# Mutating a minibinder against an N-acetyltransferase domain protein

The target is an N-acetyltransferase domain-containing protein from Alphaproteobacteria.

Target sequence: MYRIREVDGHDDEIADTLTDLHRLTFFDGASIPEFDWGHWWLAFQETIPVAFAGVVPSKRAFNAGYFCRVGVLKKHCGNALQLRLMRALETRARDNGWTCIISDTTDNLASANNFIRAGYRLYRPQYPWAWPNTLYWRKSIRRKRIK

Starting binder sequence: SEDVFDALNDLLERASPEMRARLLALLSKSLIMPDPEEARRLEAEAEKYPQPPYTPDEQAAVDELRANGFHVFVNIYGQIVVYA

Here is the predicted structure of the unmutated complex.
Amino acid sequence: MYRIREVDGHDDEIADTLTDLHRLTFFDGASIPEFDWGHWWLAFQETIPVAFAGVVPSKRAFNAGYFCRVGVLKKHCGNALQLRLMRALETRARDNGWTCIISDTTDNLASANNFIRAGYRLYRPQYPWAWPNTLYWRKSIRRKRIK
Amino acid sequence: SEDVFDALNDLLERASPEMRARLLALLSKSLIMPDPEEARRLEAEAEKYPQPPYTPDEQAAVDELRANGFHVFVNIYGQIVVYA
């Protein structure tokens, strides 16, 4: 049984936890993010943090979020944790008034498939920013329908 | 033009899990060209040189793309190129 919570990256213990999970899930030289801006989530098995995700305001698309990090400990993969984190992140994006979320995957087929399952679409940014083996993802954030 | 991504997304959404994985692996290392006239010109230039063979997993994805109306070639730099 897993629980997902948005967390405050200004809290030193939370930032340490996010740093530890980043270190355990990113092996490509990606820098440790600044957790005190944007929005961050932890997933827990009971009290143990096992996955994380983060979104920041995009510098590359108007009125958009950049889904910058997702990491799931290998032992906990296959439990739909990335998809659940992505749903929580989308809710925050809508609350922020963003019109879309953009992201990218580099040499990561499992994550790429999760973007498709979450309703993201493959696209080409005007100025691609990542490594050559990168797929770029975009999901439009629709305004709440009044019914 | 911009329709190449719409068509790729439609293919990815309807593909079996096994074929989707092969397509994603190929596309992640491919140059996807939205302008077919530019892509045809680059294809004609690349045809002047020997083409390295695709791996079996790459070939399966290439065959699927071609069956769905996409063109696939390897450019002069050794990159896989996809266009519609």
């Amino acid at each position: 049984m897993y629980r997902i919570r948005e967390v405050d990256g200004h809290d030193d213990e939370i930032a340490d936890t996010l740093t530890d999970l980043h270190r355990l899930t990113f092996f490509d030289g990606a820098s440790i993010p600044e957790f005190d801006w944007g929005h961050w989530w932890l997933a827990f098995q009971e009290t143990i943090p096992v996955a994380f995700a983060g979104v920041v305001p995009s510098k590359r698309a108007f009125n958009a979020g950049y889904f910058c990090r997702v990491g799931v400990l290998k032992k906990h993969c296959g439990n739909a944790l990335q998809l659940r984190l992505m749903r929580a992140l989308e809710t925050r994006a809508r609350d922020n008034g963003w019109t879309c979320i953009i992201s990218d995957t580099t040499d990561n087929l499992a994550s790429a498939n999760n973007f498709i399952r979450a309703g993201y679409r493959l696209y080409r940014p005007q100025y691609p920013w990542a490594w050559p083996n990168t797929l770029y993802w975009r999901k439009s954030i629709r305004r709440k329908r009044i019914k | 033009s911009e329709d190449v991504f719409d068509a790729l997304n439609d293919l990815l959404e309807r593909a079996s899990p096994e074929m989707r994985a092969r397509l994603l692996a190929l596309l992640s290392k491919s140059l996807i060209m939205p302008d077919p006239e530019e892509a045809r010109r680059l294809e004609a230039e690349a045809e002047k040189y020997p083409q390295p063979p695709y791996t079996p997993d790459e070939q399966a994805a290439v065959d699927e793309l071609r069956a769905n109306g996409f063109h696939v070639f390897v450019n002069i730099y050794g990159q896989i190129v996809v266009y519609a």

All structures and binding outcomes here are computed predictions, not measurements.

## Candidate 1: M33Y

Binder residue M33, in the first strand, has no steady contact with the target. With tyrosine in its place, predicted binding is essentially unchanged. Y33 finds no lasting partner either, which probably explains the indifference. The starting design remains the parent sequence, the best so far, on which the next candidate is built.

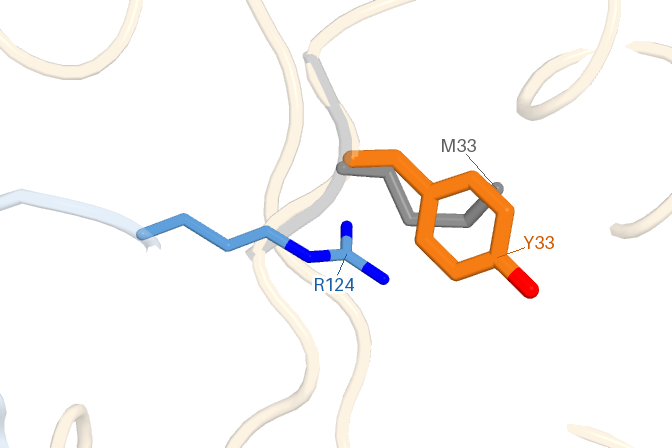
M33Y beside target R124, with the old side chain in gray, the new one in orange and the target in blue. The close-ups each come from a single predicted structure, whose polar contacts are dashed; the text goes by what most predictions agree on, which may be fewer bonds.

## Candidate 2: L24Y

L24, in the binder's second helix, rests against target A112, N113, I116 and W137. The tyrosine variant ranks worse and is dropped. Y24 reaches target L109 and L135 and hydrogen-bonds to N113, but leaves I116. Binder R20 also stops packing against target I116, and binder A25 loses target L109. The larger ring seems to gain its contacts at its neighbors' expense.

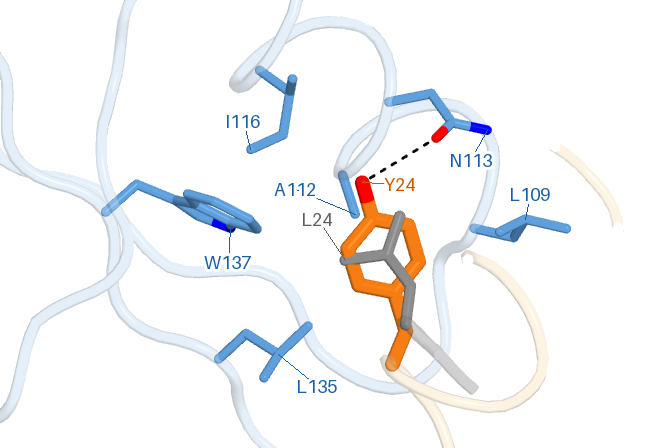
L24Y among target L109, A112, N113, I116, L135 and W137.

## Candidate 3: N9Y

In the binder's first helix, N9 lies against target R121 and L122 and hydrogen-bonds to the L122 backbone. Predicted binding is sharply reduced by tyrosine, and the model can no longer place the binder with confidence. A backbone hydrogen bond needs the right distance and angle, which a long aromatic side chain is unlikely to reproduce.

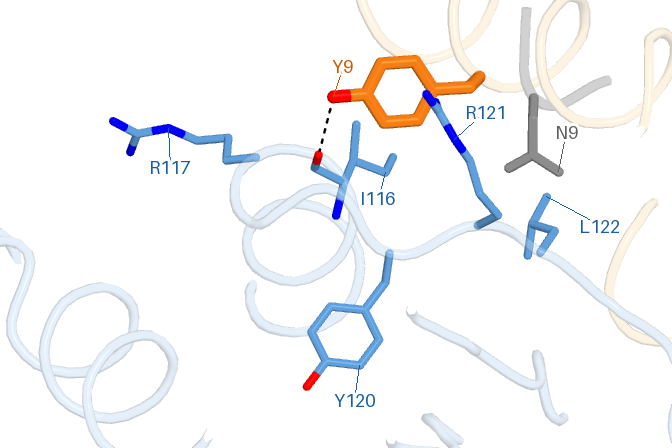
N9Y with target I116, R117, Y120, R121 and L122.

## Candidate 4: F5V/N9K/A21M

Binder F5, in the first helix, covers target L122, Y123 and R124. Binder N9 holds the target's L122 backbone, and A21, in the second helix, grazes target L109. This candidate ranks far worse. No reliable binding arrangement emerges. Losing the asparagine is a plausible cause, although the three effects cannot be separated.

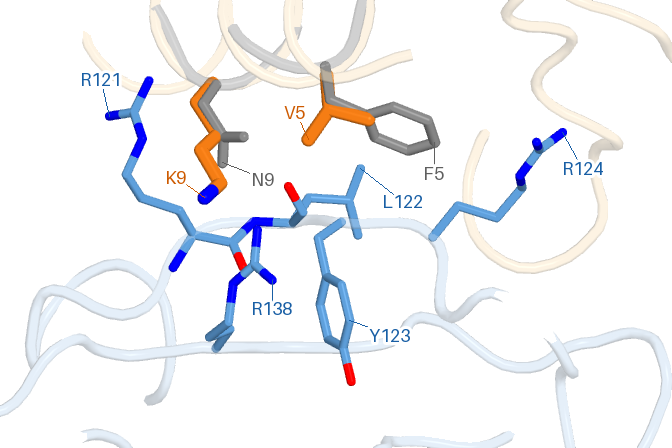
F5V and N9K laid onto the parent's pose, near target R121, L122, Y123 and R124.

## Candidate 5: A21G/L24E/S28T

All three mutations fall in the binder's second helix, where A21 skims target L109, L24 meets target A112, N113, I116 and W137, and S28 touches target L135. By the model, the variant is much less likely to bind. Its position on the target is uncertain. Burying glutamate on a largely nonpolar surface may be costly, and glycine may loosen the helix.

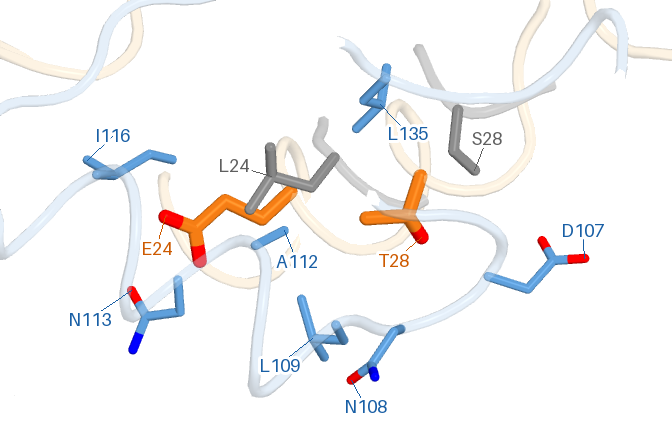
L24E and S28T with target residues including L109, A112, N113, I116 and L135.

## Candidate 6: N9D

This mutation replaces the amide of binder N9, which bonds to the backbone of target L122, with a carboxylate of almost the same shape. The candidate badly underperforms in silico and yields no trustworthy complex. Asparagine's side chain can donate a hydrogen bond, whereas charged aspartate can only accept one, so the site probably needs amide chemistry as well as the right size.

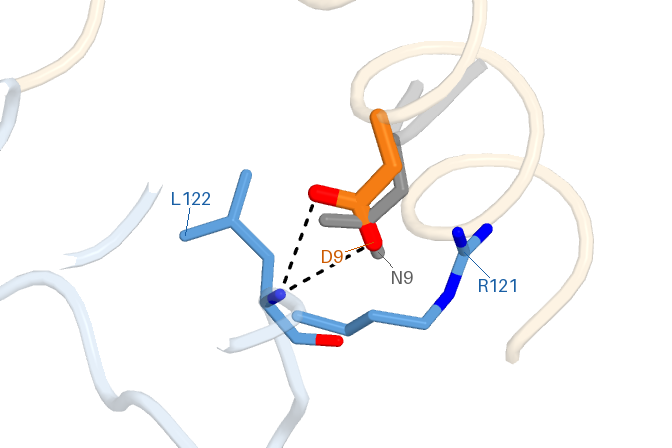
N9D beside target R121 and L122.

## Candidate 7: F5D/L24P/A25T

Binder F5 lies along target L122 to R124, binder L24 meets the patch around target A112 and I116, and binder A25 touches target L109. The triple mutant ranks about level with the parent sequence, which is kept.

D5 forms a salt bridge with target R124, while P24 rests on target L109 and T25 only brushes it. Binder L12 gains target L122, and binder D10 loses its salt bridge to target R121. Gains may offset losses, but the contacts do not explain why a helix-breaking proline is tolerated.

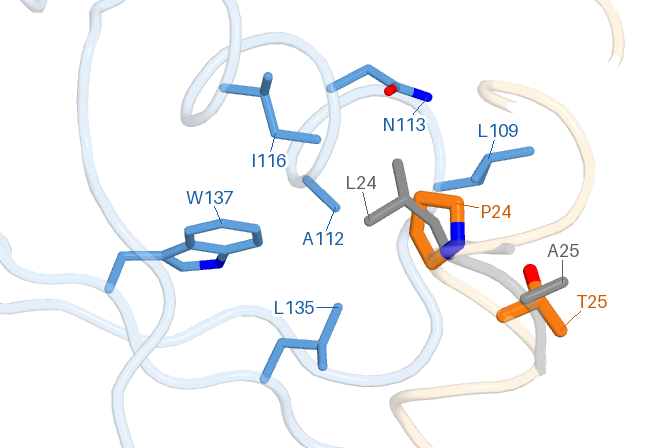
L24P and A25T with target L109, A112, N113, I116, L135 and W137.

## Candidate 8: E13I

E13, in the binder's first helix, forms a salt bridge with target R121, as do binder D6 and D10. With isoleucine, predicted binding is improved, and E13I enters the parent sequence. I13 makes only glancing contact with target I116 and R121, so new packing hardly explains the gain. Perhaps another acid around the same arginine adds too little to repay the cost of shedding its water.

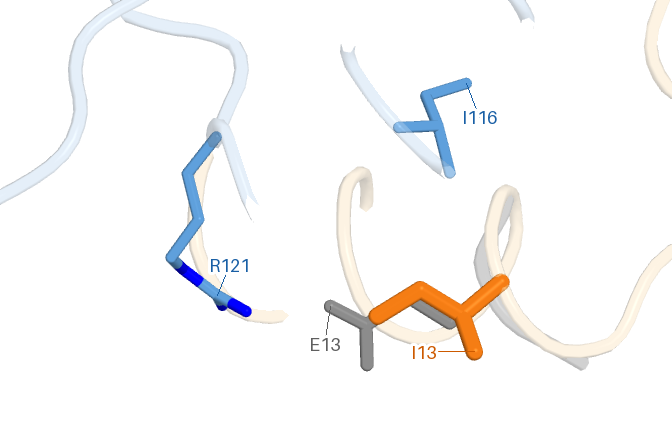
E13I beside target I116 and R121.

## Candidate 9: I13K/R20K/L24Y

Binder I13 lightly touches target I116 and R121. In the second helix, R20 hydrogen-bonds to target N113 and leans on I116, while L24 now contacts target A112, I116, L135 and W137. The modelled interaction gets far weaker, with no dependable placement of the binder. L24Y is already unfavorable alone. In addition, K13 may repel target R121, and K20 may not reproduce arginine's hydrogen bond.

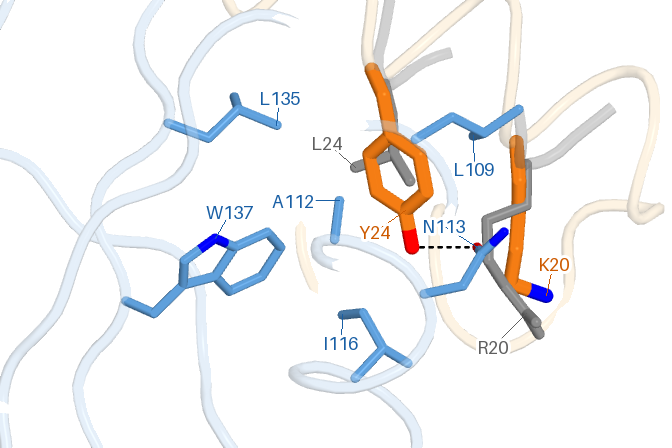
L24Y and R20K with target L109, A112, N113, I116, L135 and W137.

## Candidate 10: L12V/L27W/S28L

Binder L12, in the first helix, contacts target I116. In the second helix, L27 just reaches target L122 and L135, and S28 sits against L135. Predicted binding is about unchanged, and the mutations are not kept.

W27 spreads over target L122, Y123, R124 and L135, with a backbone hydrogen bond to R124, and L28 meets target N133, T134 and L135. However, V12 makes only faint contact, and binder F5 loses target L122 to R124. The tryptophan appears to take over a surface that was already covered.

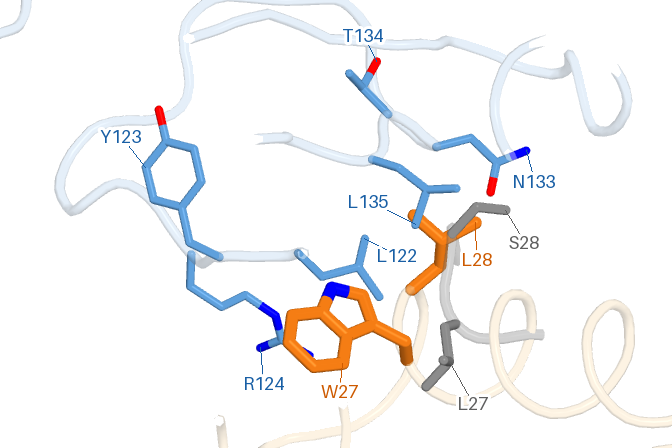
S28L and L27W with target L122, Y123, R124, N133, T134 and L135.

## Candidate 11: R20W/L24W/S28Y

Aromatic rings replace binder R20, which bonds to target N113, binder L24, on the patch around target A112 and W137, and binder S28, on target L135. The result ranks far below the parent sequence.

W24 and Y28 both make broad contacts, with hydrogen bonds from W24 to target N113 and from Y28 to target T105 and the N108 backbone. Yet W20 lacks arginine's hydrogen bond and its contact with target I116, binder D6 loses target R121, and binder A25 loses target L109. So much bulk may disturb how the helices sit.

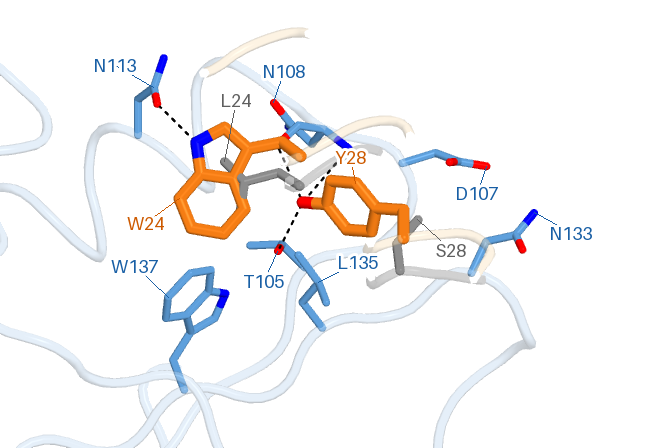
L24W and S28Y with target residues including T105, N108, N113, L135 and W137.

## Candidate 12: E2I/F5Y/A21L

Binder E2 is in a loop with no steady target contact, F5 covers target L122 to R124, and A21 scarcely reaches target L109. This candidate outperforms the parent sequence in silico, and all three mutations carry forward.

I2 stays off the interface, and Y5 keeps the old ring's partners. L21 now fits against target L109 and N113, and binder L24 regains N113. Better filling at position 21 is a reasonable explanation, though no candidate tests it alone.

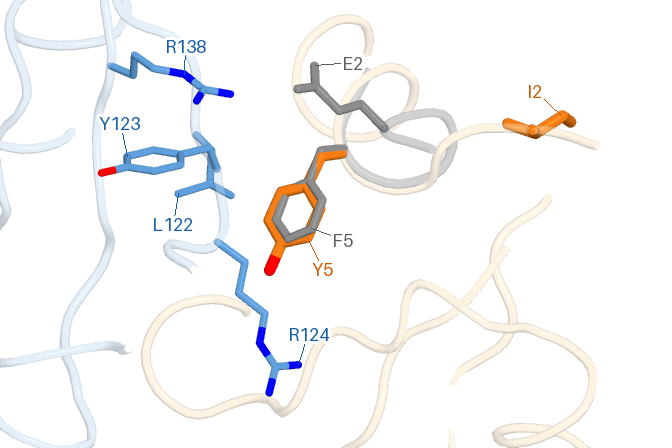
F5Y and E2I with target L122, Y123, R124 and R138.

## Candidate 13: Y5M/N9D/L31Q

Binder Y5 lies over target L122 to R124, and binder N9 bonds to the target's L122 backbone. L31, in the first strand, has no stable target partner. Predicted binding drops steeply, and the model cannot settle on a complex. N9D does the same by itself in an earlier background, so it is probably sufficient here.

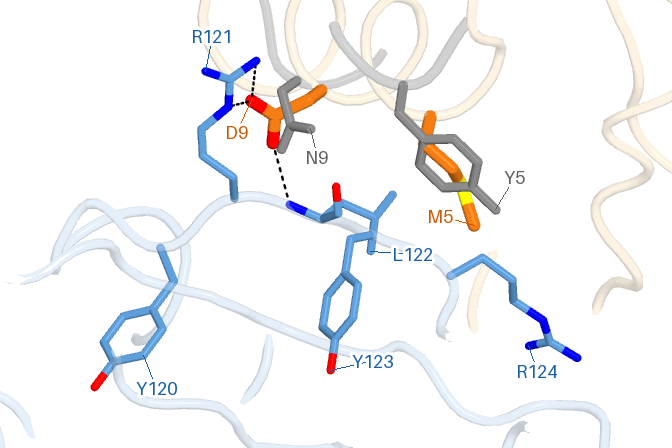
N9D and Y5M with target Y120 through R124.

## Candidate 14: N9L/A25L/K29H

Leucine replaces binder N9, the partner of target R121 and L122. In the second helix, A25 touches target L109 and K29 grazes target N133. The model finds this variant far less likely to bind.

L9 contacts target I116 and R121 but makes no bond to L122. L25 keeps target L109, and H29 hydrogen-bonds to target D107 and N133. Meanwhile, binder L24 loses target L135 and W137, and binder D10 loses target R121. The missing amide is again a likely contributor.

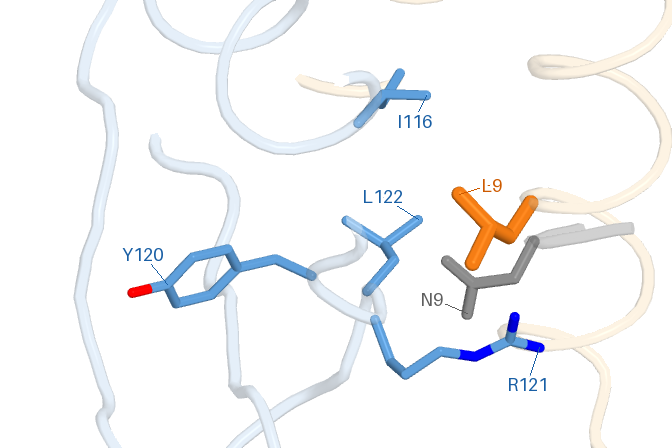
N9L with target I116, Y120, R121 and L122.

## Candidate 15: S28L/Y54R/E58Q

Binder S28 touches target L135, whereas binder Y54, in a loop, and E58, in the fourth helix, make no steady contact. The candidate ranks better and becomes the parent sequence.

L28 spans target L109 and L135, while R54 and Q58 remain off the interface. Binder L12, I13 and L27 gain packing against target L122, R121 and L135, respectively. Binder D6 and D10 give up their salt bridges to target R121, and binder L24 leaves target I116. Broader nonpolar packing may outweigh these losses. Still, S28L is never tested alone, candidate 10 includes it without a gain, and the other two mutations change the binder's charge.

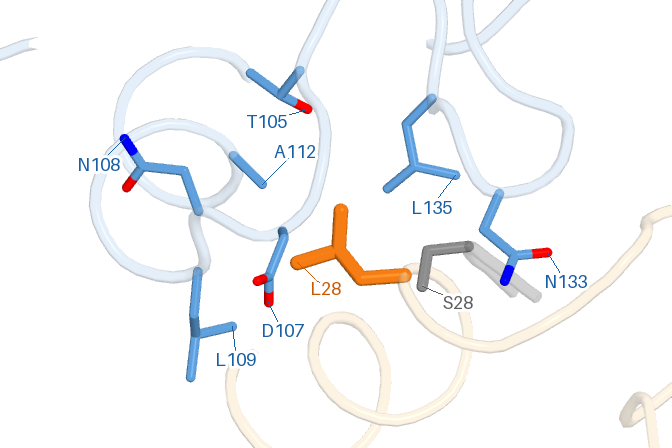
S28L with target residues including T105, L109, A112, N133 and L135.

## Candidate 16: L27Y/S30H/L31Y

Binder L27 now rests on target L135, loop residue S30 skims target P132 and N133, and binder L31 contacts P132. The modelled interaction becomes much weaker. Y27 shifts to target L122, and neither H30 nor Y31 holds a contact. Binder I13, L21 and P34 lose packing too, although the salt bridges to target R121 return. Losing the fit around target P132 and L135 plausibly costs more than those bridges supply.

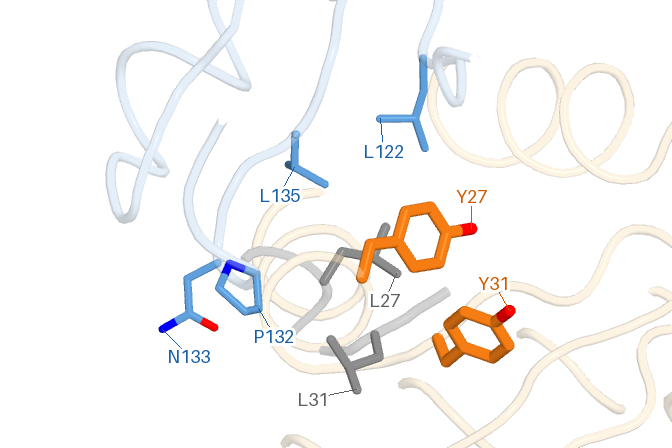
L27Y and L31Y with target L122, P132, N133 and L135.

## Candidate 17: Y5R/L21F/L27F

Binder Y5 covers target L122 to R124, binder L21 meets target L109 and N113, and binder L27 touches target L135. Predicted binding is greatly reduced.

F21 adds target A110, but R5 hardly reaches target R124, and F27 only brushes target L122 and L135. Binder L12, I13 and L24 lose some packing as the salt bridges to target R121 reappear. Placing a positive charge beside an arginine, together with looser packing, may account for the decline.

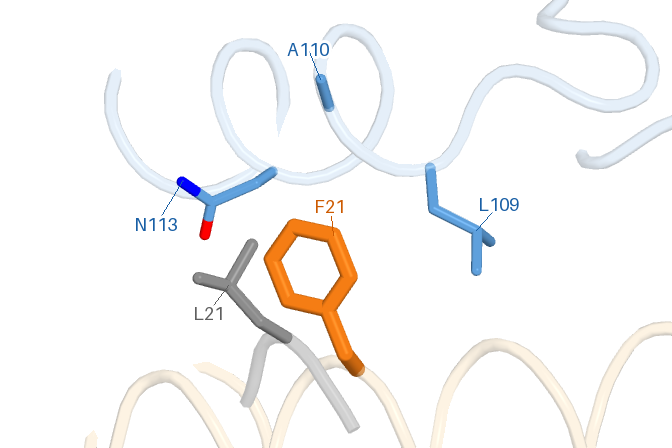
L21F with target L109, A110 and N113.

## The final design

The best design is candidate 15, which carries E2I/F5Y/E13I/A21L/S28L/Y54R/E58Q. It ranks far better than the start, and its interface is predicted with confidence.

Final binder sequence: SIDVYDALNDLLIRASPEMRLRLLALLLKSLIMPDPEEARRLEAEAEKYPQPPRTPDQQAAVDELRANGFHVFVNIYGQIVVYA

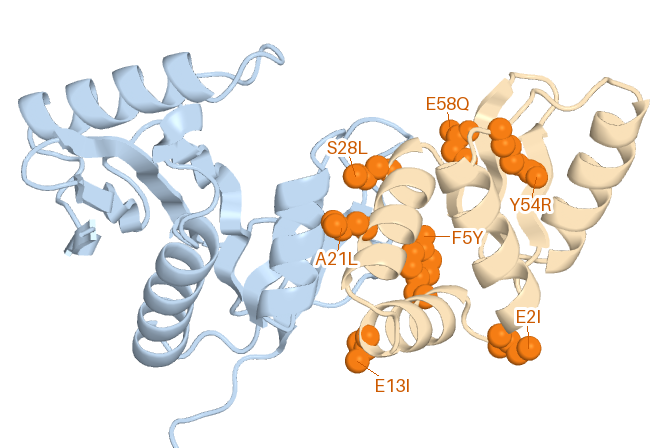
The final complex, with the target in pale blue, the binder in pale orange and side chains that differ from the start as orange spheres.

## What this target wants from a binder

The predictions most clearly favor asparagine at binder position 9, hydrogen-bonded to the backbone of target L122. Every candidate that replaces it ranks far worse, even with aspartate as the only change. Nearby, the best design sets an aromatic ring at position 5 over target L122 to R124, though that contact can be lost without penalty when others appear. Aliphatic residues suit positions 12 and 13, facing target I116, R121 and L122. Salt bridges to target R121 appear dispensable.

Along the second helix, the predictions favor moderately sized nonpolar side chains. Leucines at 21, 24, 27 and 28, with alanine at 25, cover target L109, A112, N113, L135 and W137. Binder R20 adds a hydrogen bond to target N113 despite the like charge of target R117 nearby, though its importance is never tested alone. Binder L31 and P34 extend the interface to target P132 and R124.

The predictions argue against tyrosine at 24 and, less certainly because the evidence comes from combined mutations, against an acid at 24, positive charges at 5 or 13, and several new aromatic rings at once in or beside the second helix. They tend to favor added packing only when the rest of the interface stays well seated.